User: The target is a BON domain-containing protein from Betaproteobacteria, possibly just one domain of it: MKMQLHALPFDSQIRVLKAVDDQIITAKIQTALVQHESMQHAFIHVQTFAGGVELTGWVSKAAQKQLAVALAADIQGVSYVVNNLSVRG
The starting binder is a nanobody: DVQLVESGGGLVQPGGSLRLSCAASGDIFVIPSMGWYRQAPGKQRELVATIKYTGGTNYADSVKGRFTISRDNAKNTVYLQMNSLRPEDTAVYYCNARVNLRSGPIYDYWGQGTLVTVSS

A model of the two together, with the target as the first chain:
């Protein structure tokens, strides 16, 4: 998503830039989760705020929790990951 | 709290081999990335190799083809197989890990270092 930043007040421009960064982080995490062959049979919702990431939903194996967190933590700009995933066999 | 403990350093002749190990222990949920850095006397610390939890690796040009990084995710341990050693590989080798704690924060940790000396 491309925005015209100079038309906004300064504080609003900062908030828009931060929101775009979080959206980019979320998209990169979602892509990494979808593309990884070991993340099949998982339903993961990703939310990002100011470089903090929350993972919610379900995985089919406990080892997928570690993998999902590792994939999220590898994305540039991520400083914190909250793992709220459950294992659903 | 997390600790990294290196082992496997020592004295070896040029052309020889060594295997370094580094075990991480403590309040660890997962370790997204582990690696090895080295520092020779009078020089800055430099990257040798990194390995992701998912297996992706990266090597400094100076060690490609001679060094192999690997990890055992179940043991939170990273290894560096060093073959065809040269005198310029002489350095203190440091283990590094980017760790996701069980409480959520991500921090970088360093070991104390293990000395590798390559000399006749």
Where does it sit?

Expert: The site combines the target's helical residues Lys65, Gln66, Leu67, Val69, Ala70, Ala73 and Asp74, strand residues Tyr80, Val81 and Asn83, and loop residues His36, Ile75, Val78 and Ser79. The binder's CDR1 and CDR2 lie mainly against the helix, while CDR3 makes backbone hydrogen bonds along target residues 78 to 81. Numbering is sequential along each chain, not by an antibody scheme. All structures and outcomes here are computed predictions, with no measured affinities behind them. Each variant is compared with its parent, the best design up to that point.

User: What does G104W do?

Expert: It is expected to reduce affinity sharply. In the parent, Gly104 of CDR3 forms a backbone-to-backbone hydrogen bond with the target's Val81. With tryptophan there, no reliable pose emerges. Glycine may allow a backbone shape that suits this pairing and that residues with side chains adopt less easily.

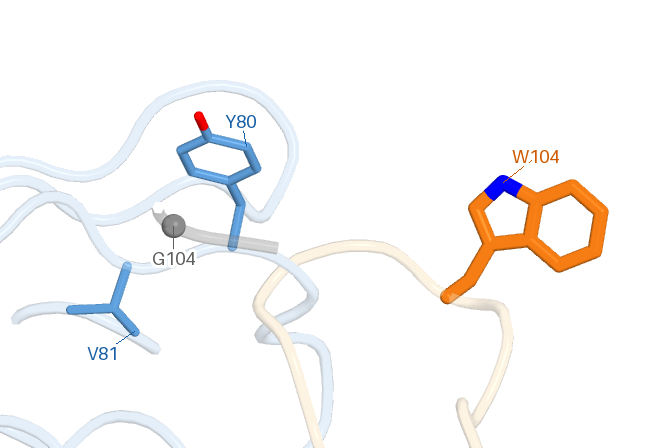
G104W laid onto the parent's pose near target Tyr80 and Val81, with the old side chain gray, the new one orange and target residues blue. Only one of the repeated predictions is pictured each time, with dashes for its possible hydrogen bonds; the text goes by what most predictions agree on, which may be fewer bonds.

User: And a smaller side chain, G104A?

Expert: Predicted affinity is lower, though the drop is less severe. Ala104 only grazes the target's Tyr80, Val81 and Val82, and the hydrogen bond to Val81 is gone. Even a methyl group seems to disturb the backbone pairing.

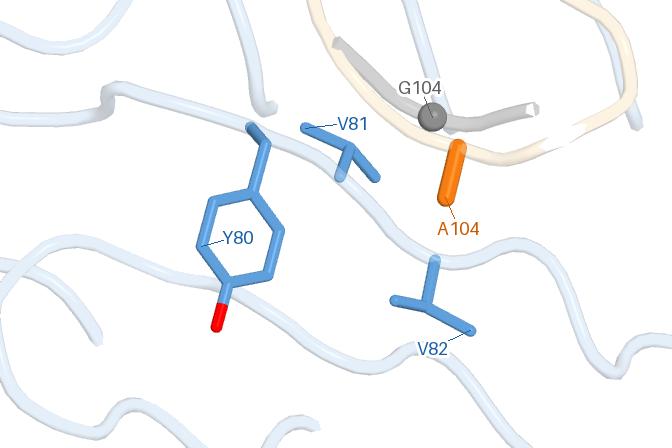
G104A beside target Tyr80, Val81 and Val82.

User: What about R98Q/G104A?

Expert: That scores far below the parent. The binder's Arg98, in CDR3, hydrogen bonds to the backbone of the target's Val78, and the shorter glutamine may not reach it. The variant has no dependable pose. Since G104A alone costs less, losing the arginine probably adds to the damage.

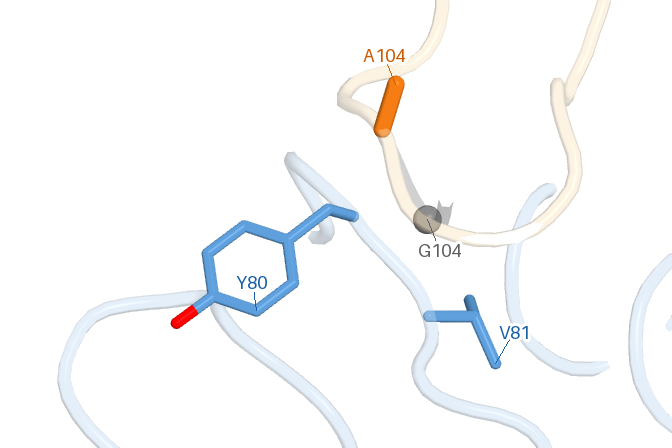
G104A, from the double variant, near target Tyr80 and Val81.

User: How does F29Y/Y53W/I106A fare?

Expert: Predicted affinity falls a long way. In the parent, Phe29 of CDR1 rests on the target's Lys65, Gln66, Val69 and Asn83, and Tyr53 of CDR2 covers Gln66, Leu67 and Ala70. Ile106 of CDR3 packs against Ala73, Val78, Ser79 and Tyr80, and pairs its backbone with Ser79. With all three changed, the binder cannot be placed with confidence, and no single edit can be blamed.

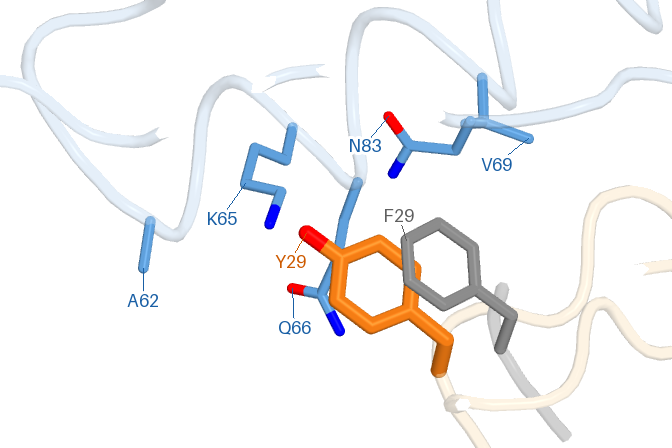
F29Y among target Ala62, Lys65, Gln66, Val69 and Asn83.

User: And Y53H/P105R?

Expert: This pair is expected to reduce affinity greatly. Histidine offers the target helix a smaller, more polar ring than Tyr53, while arginine replaces the rigid CDR3 proline that leans on the target's Tyr80. No convincing pose results, and either edit could be responsible.

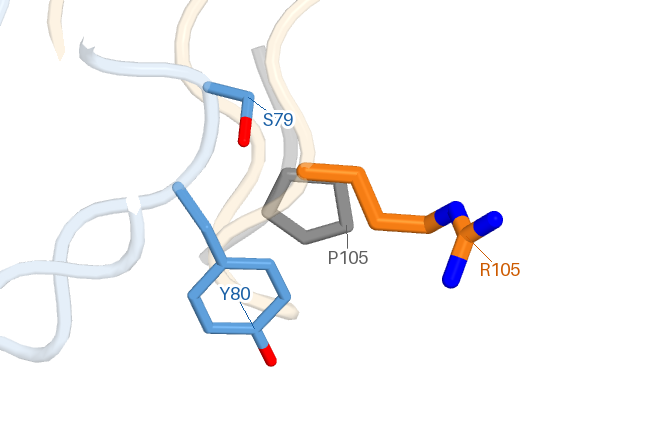
P105R laid onto the parent's pose near target Ser79 and Tyr80.

User: What happens with V30E?

Expert: It scores well below the parent, with a large drop and no trustworthy pose. The binder's Val30, in CDR1, sits against Gln66, Val69 and Ala70 on the target helix. That patch is largely nonpolar, so a glutamate would probably give up water without finding a charged partner.

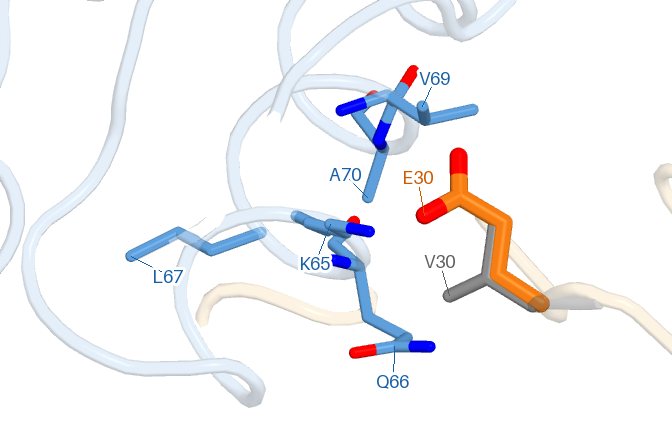
V30E laid onto the parent's pose near target Lys65, Gln66, Leu67, Val69 and Ala70.

User: What about S33R/P105R?

Expert: Predicted affinity is higher, and this becomes the parent. Ser33 in CDR1 has no steady contact, whereas Arg33 forms a salt bridge with the target's Asp74. The binder's Lys52 also bridges to Asp74, and Pro32 now packs against it. Arg105 lies on the target's Tyr80 as proline did. Phe29 loses contact with target Lys65, and Asn100 loosens from target Val69.

Pairing charges at Asp74 is a plausible source of the gain, though neither edit is tested alone. Arginine can evidently fit at 105, which casts suspicion on Y53H in the earlier pair.

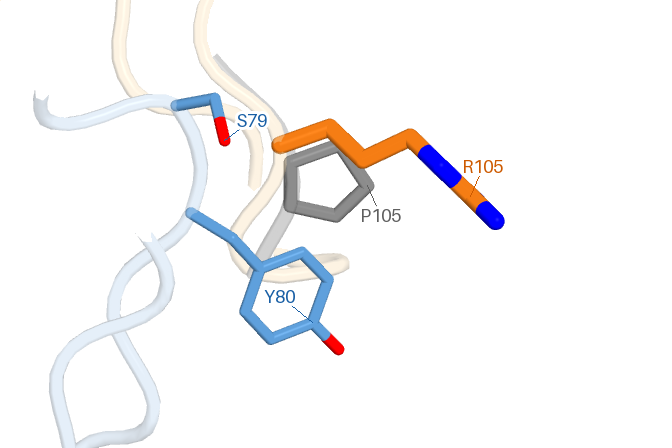
P105R beside target Ser79 and Tyr80.

User: From there, what does V30L/S103A/G104P do?

Expert: A steep loss of affinity is predicted, with no credible pose. Leucine enlarges the binder residue resting on the target's Val69 and Ala70. Ser103 bonds to target Tyr80 through its backbone, which alanine could in principle still do. Proline lacks an amide hydrogen and restricts the backbone where Gly104 pairs with Val81, making it a likely but unproven culprit.

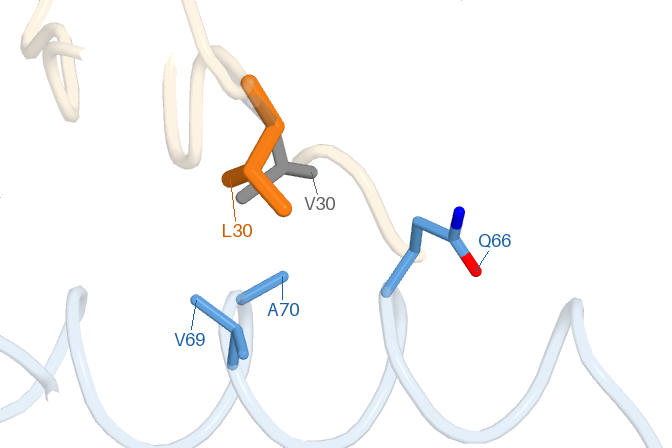
V30L near target Gln66, Val69 and Ala70.

User: And F29W/Y53W?

Expert: The variant scores far below the parent. Phe29 lies on the target's Gln66 and Val69, and Tyr53 on Gln66, Leu67 and Ala70. With tryptophan at both, the pose is uncertain. The larger rings may fit the helix poorly, but their effects cannot be separated.

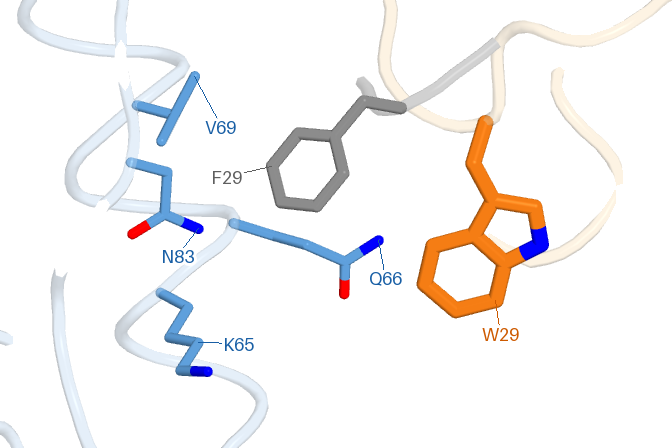
F29W laid onto the parent's pose near target Lys65, Gln66, Val69 and Asn83.

User: What about Y53S alone?

Expert: Predicted affinity is much lower, and no reliable pose remains. Serine keeps a hydroxyl but removes the ring covering the target's Gln66, Leu67 and Ala70. This isolates position 53 and suggests that tyrosine's broad, flat contact matters.

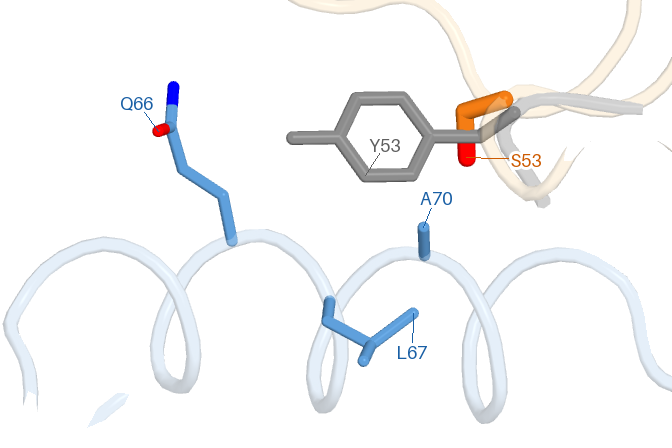
Y53S laid onto the parent's pose near target Gln66, Leu67 and Ala70.

User: How about R33S/Y53S/R98Y?

Expert: It is expected to reduce affinity heavily. Besides the Tyr53 ring, it removes the arginine that bridges to the target's Asp74 and the one that now hydrogen bonds to the backbones of Ala73 and Val78. The binder has no settled placement. Y53S alone already does that, so this says little about either arginine.

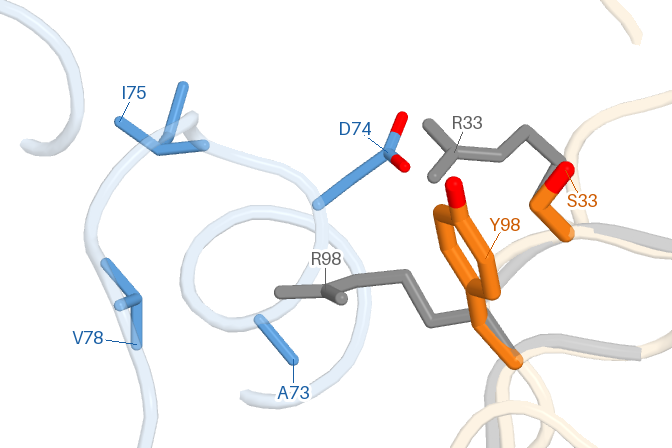
R98Y and R33S laid onto the parent's pose near target Ala73, Asp74, Ile75 and Val78.

User: What does N100A do?

Expert: It scores above the parent and is carried forward. Asn100 in CDR3 only brushes the target's Val69, Ala73 and Val81, and Ala100 just brushes Val69. No new contact explains the gain. Possibly it helps to remove a polar amide from beside these nonpolar residues.

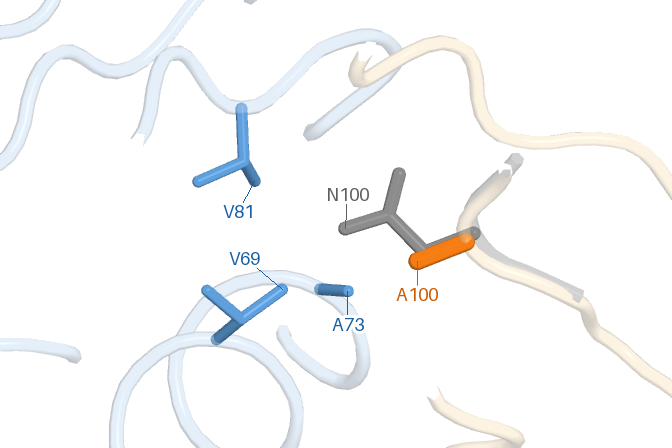
N100A near target Val69, Ala73 and Val81.

User: And K52T/I106V/Y107E?

Expert: These edits together are expected to enhance affinity, and all three pass into the new parent. Thr52 in CDR2 gives up the lysine's salt bridge and hardly reaches the target's Asp74, while Arg33 adds packing against that aspartate. Val106 loses contact with target Val78 but keeps Ala73, Ser79, Tyr80 and the backbone bond to Ser79. Neither tyrosine nor glutamate at 107 steadily touches the target. The contacts do not make the gain obvious, but they suggest that Arg33 is partner enough for Asp74.

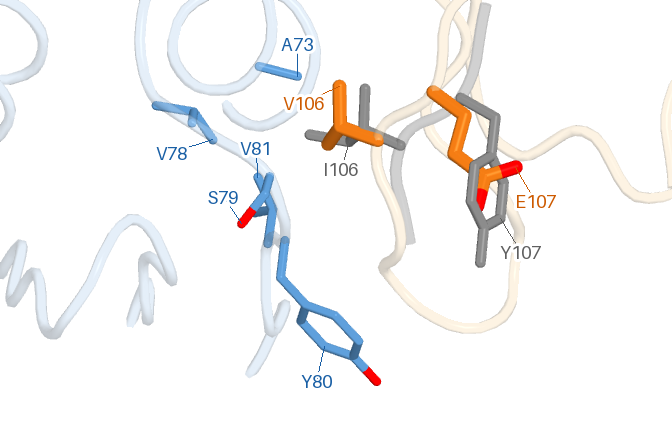
I106V and Y107E near target Ala73, Val78, Ser79, Tyr80 and Val81.

User: What about P32I/G104F/R105Y?

Expert: Predicted affinity drops far below the parent's. Ile32 keeps the proline's contacts with the target's Ala70, Ala73 and Asp74, and Tyr105 still lies on Tyr80. Phe104 retains the backbone bond to Val81 and packs against Tyr80, Val81 and Val82, while Val30 picks up Gln66. However, Ser103 loses its bond to Tyr80, and Arg33 its packing on Asp74.

So a large side chain can be modelled at 104, and the contacts explain the size of the drop poorly. Strain in the loops is one possibility.

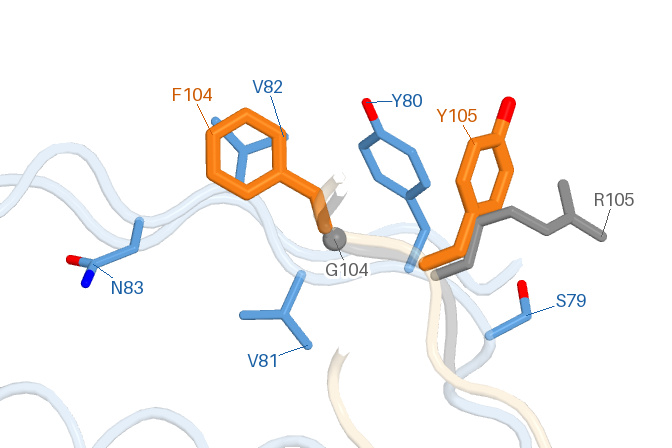
G104F and R105Y beside target Ser79, Tyr80, Val81, Val82 and Asn83.

User: How does F29W/G104P/V106T do?

Expert: It scores far below the parent, without a dependable pose. Tryptophan enlarges the ring on the target's Gln66 and Val69, proline replaces the glycine paired with Val81, and threonine puts a hydroxyl where valine packs against Ala73 and Tyr80. Each could hurt, and none is isolated.

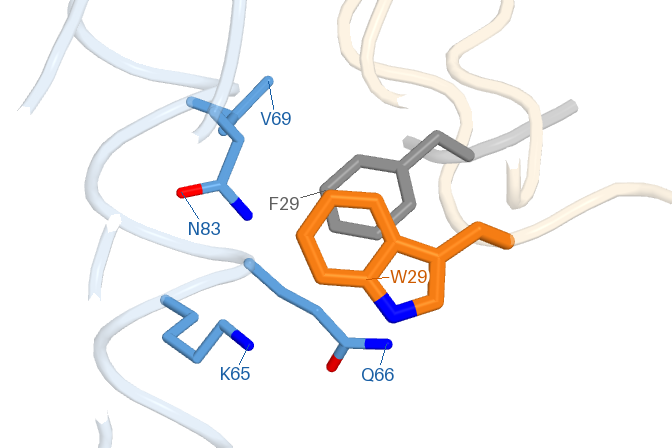
F29W near target Lys65, Gln66, Val69 and Asn83.

User: And V30Q/Y53L?

Expert: A large reduction in affinity is expected. Val30 packs against the target's Val69 and Ala70, but Gln30 only skims Gln66 and Ala70. Leu53 makes faint contact with Leu67 and Ala70 and loses Gln66. Both positions loosen from the helix, in keeping with the V30E and Y53S results.

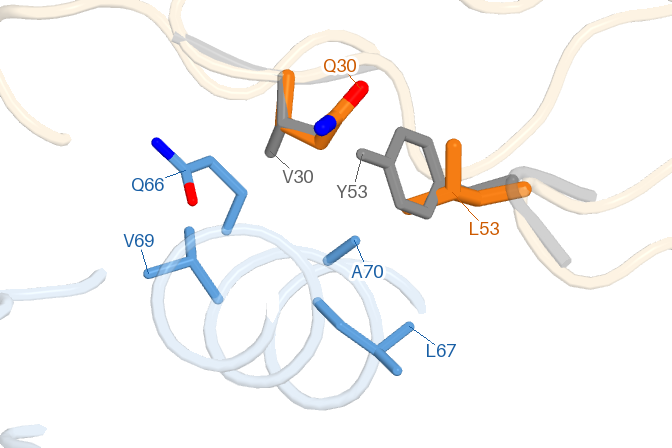
Y53L and V30Q near target Gln66, Leu67, Val69 and Ala70.

User: What about P32A/V106L?

Expert: Predicted affinity is lower. Ala32 keeps the target's Ala73 but loses Ala70 and Asp74, and Arg33 stops packing against Asp74. Leu106 keeps Ala73, Ser79 and the backbone bond, trading Tyr80 for Val78 and Val81. Phe29 gains target Lys65 and Val30 gains Gln66, evidently without compensating. The looser fit around Asp74 may be the cost, though either edit could contribute.

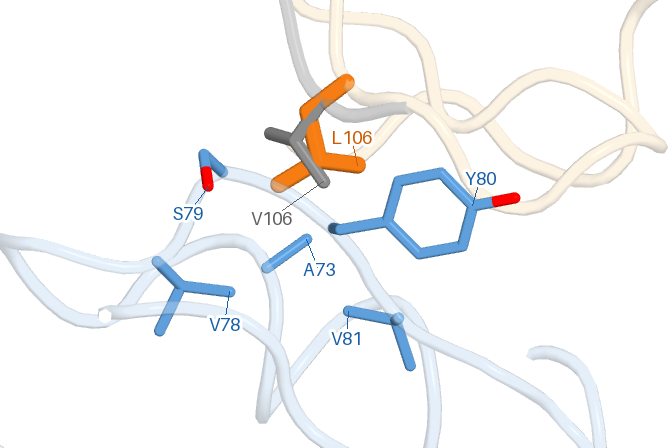
V106L among target Ala73, Val78, Ser79, Tyr80 and Val81.

User: Which design comes out best overall?

Expert: The one carrying S33R/K52T/N100A/P105R/I106V/Y107E. It scores far above the start, and its interface is predicted with confidence. Its sequence is: DVQLVESGGGLVQPGGSLRLSCAASGDIFVIPRMGWYRQAPGKQRELVATITYTGGTNYADSVKGRFTISRDNAKNTVYLQMNSLRPEDTAVYYCNARVALRSGRVEDYWGQGTLVTVSS

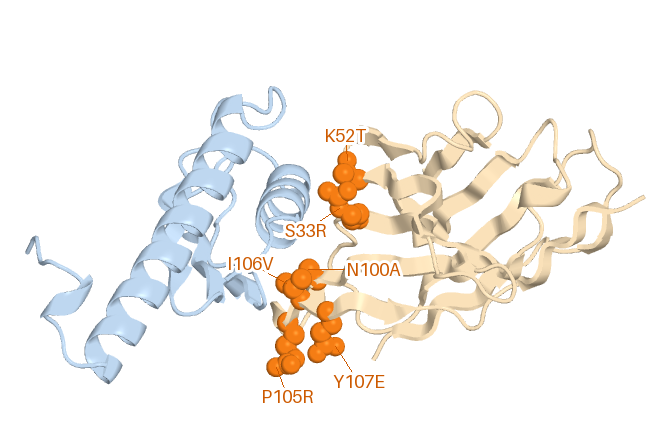
The whole final complex, with the target pale blue, the binder pale orange and side chains that differ from the start as orange spheres.

User: So what does this target want from a binder?

Expert: The predictions favor close, mostly nonpolar coverage of the helix: binder Phe29 on target Gln66 and Val69, Val30 on Val69 and Ala70, Pro32 on Ala70, Ala73 and Asp74, and Tyr53 on Gln66, Leu67 and Ala70. Binder Thr54 also rests on target His36. Around the end of the helix they favor arginines, with Arg33 bridging to Asp74 and Arg98 bonding to the backbones of Ala73 and Val78.

In CDR3, they favor keeping the backbone bonds from Ser103 to target Tyr80, Gly104 to Val81 and Val106 to Ser79. That goes with glycine at 104, a branched nonpolar valine or isoleucine at 106, and alanine over asparagine at 100. Arginine fits at 105.

The clearest things to avoid are replacing Gly104, putting an acidic side chain at 30 and stripping the ring from 53. Larger rings at 29 or 53 and replacements for Pro32 also appear only in lower-scoring variants, though always alongside other edits.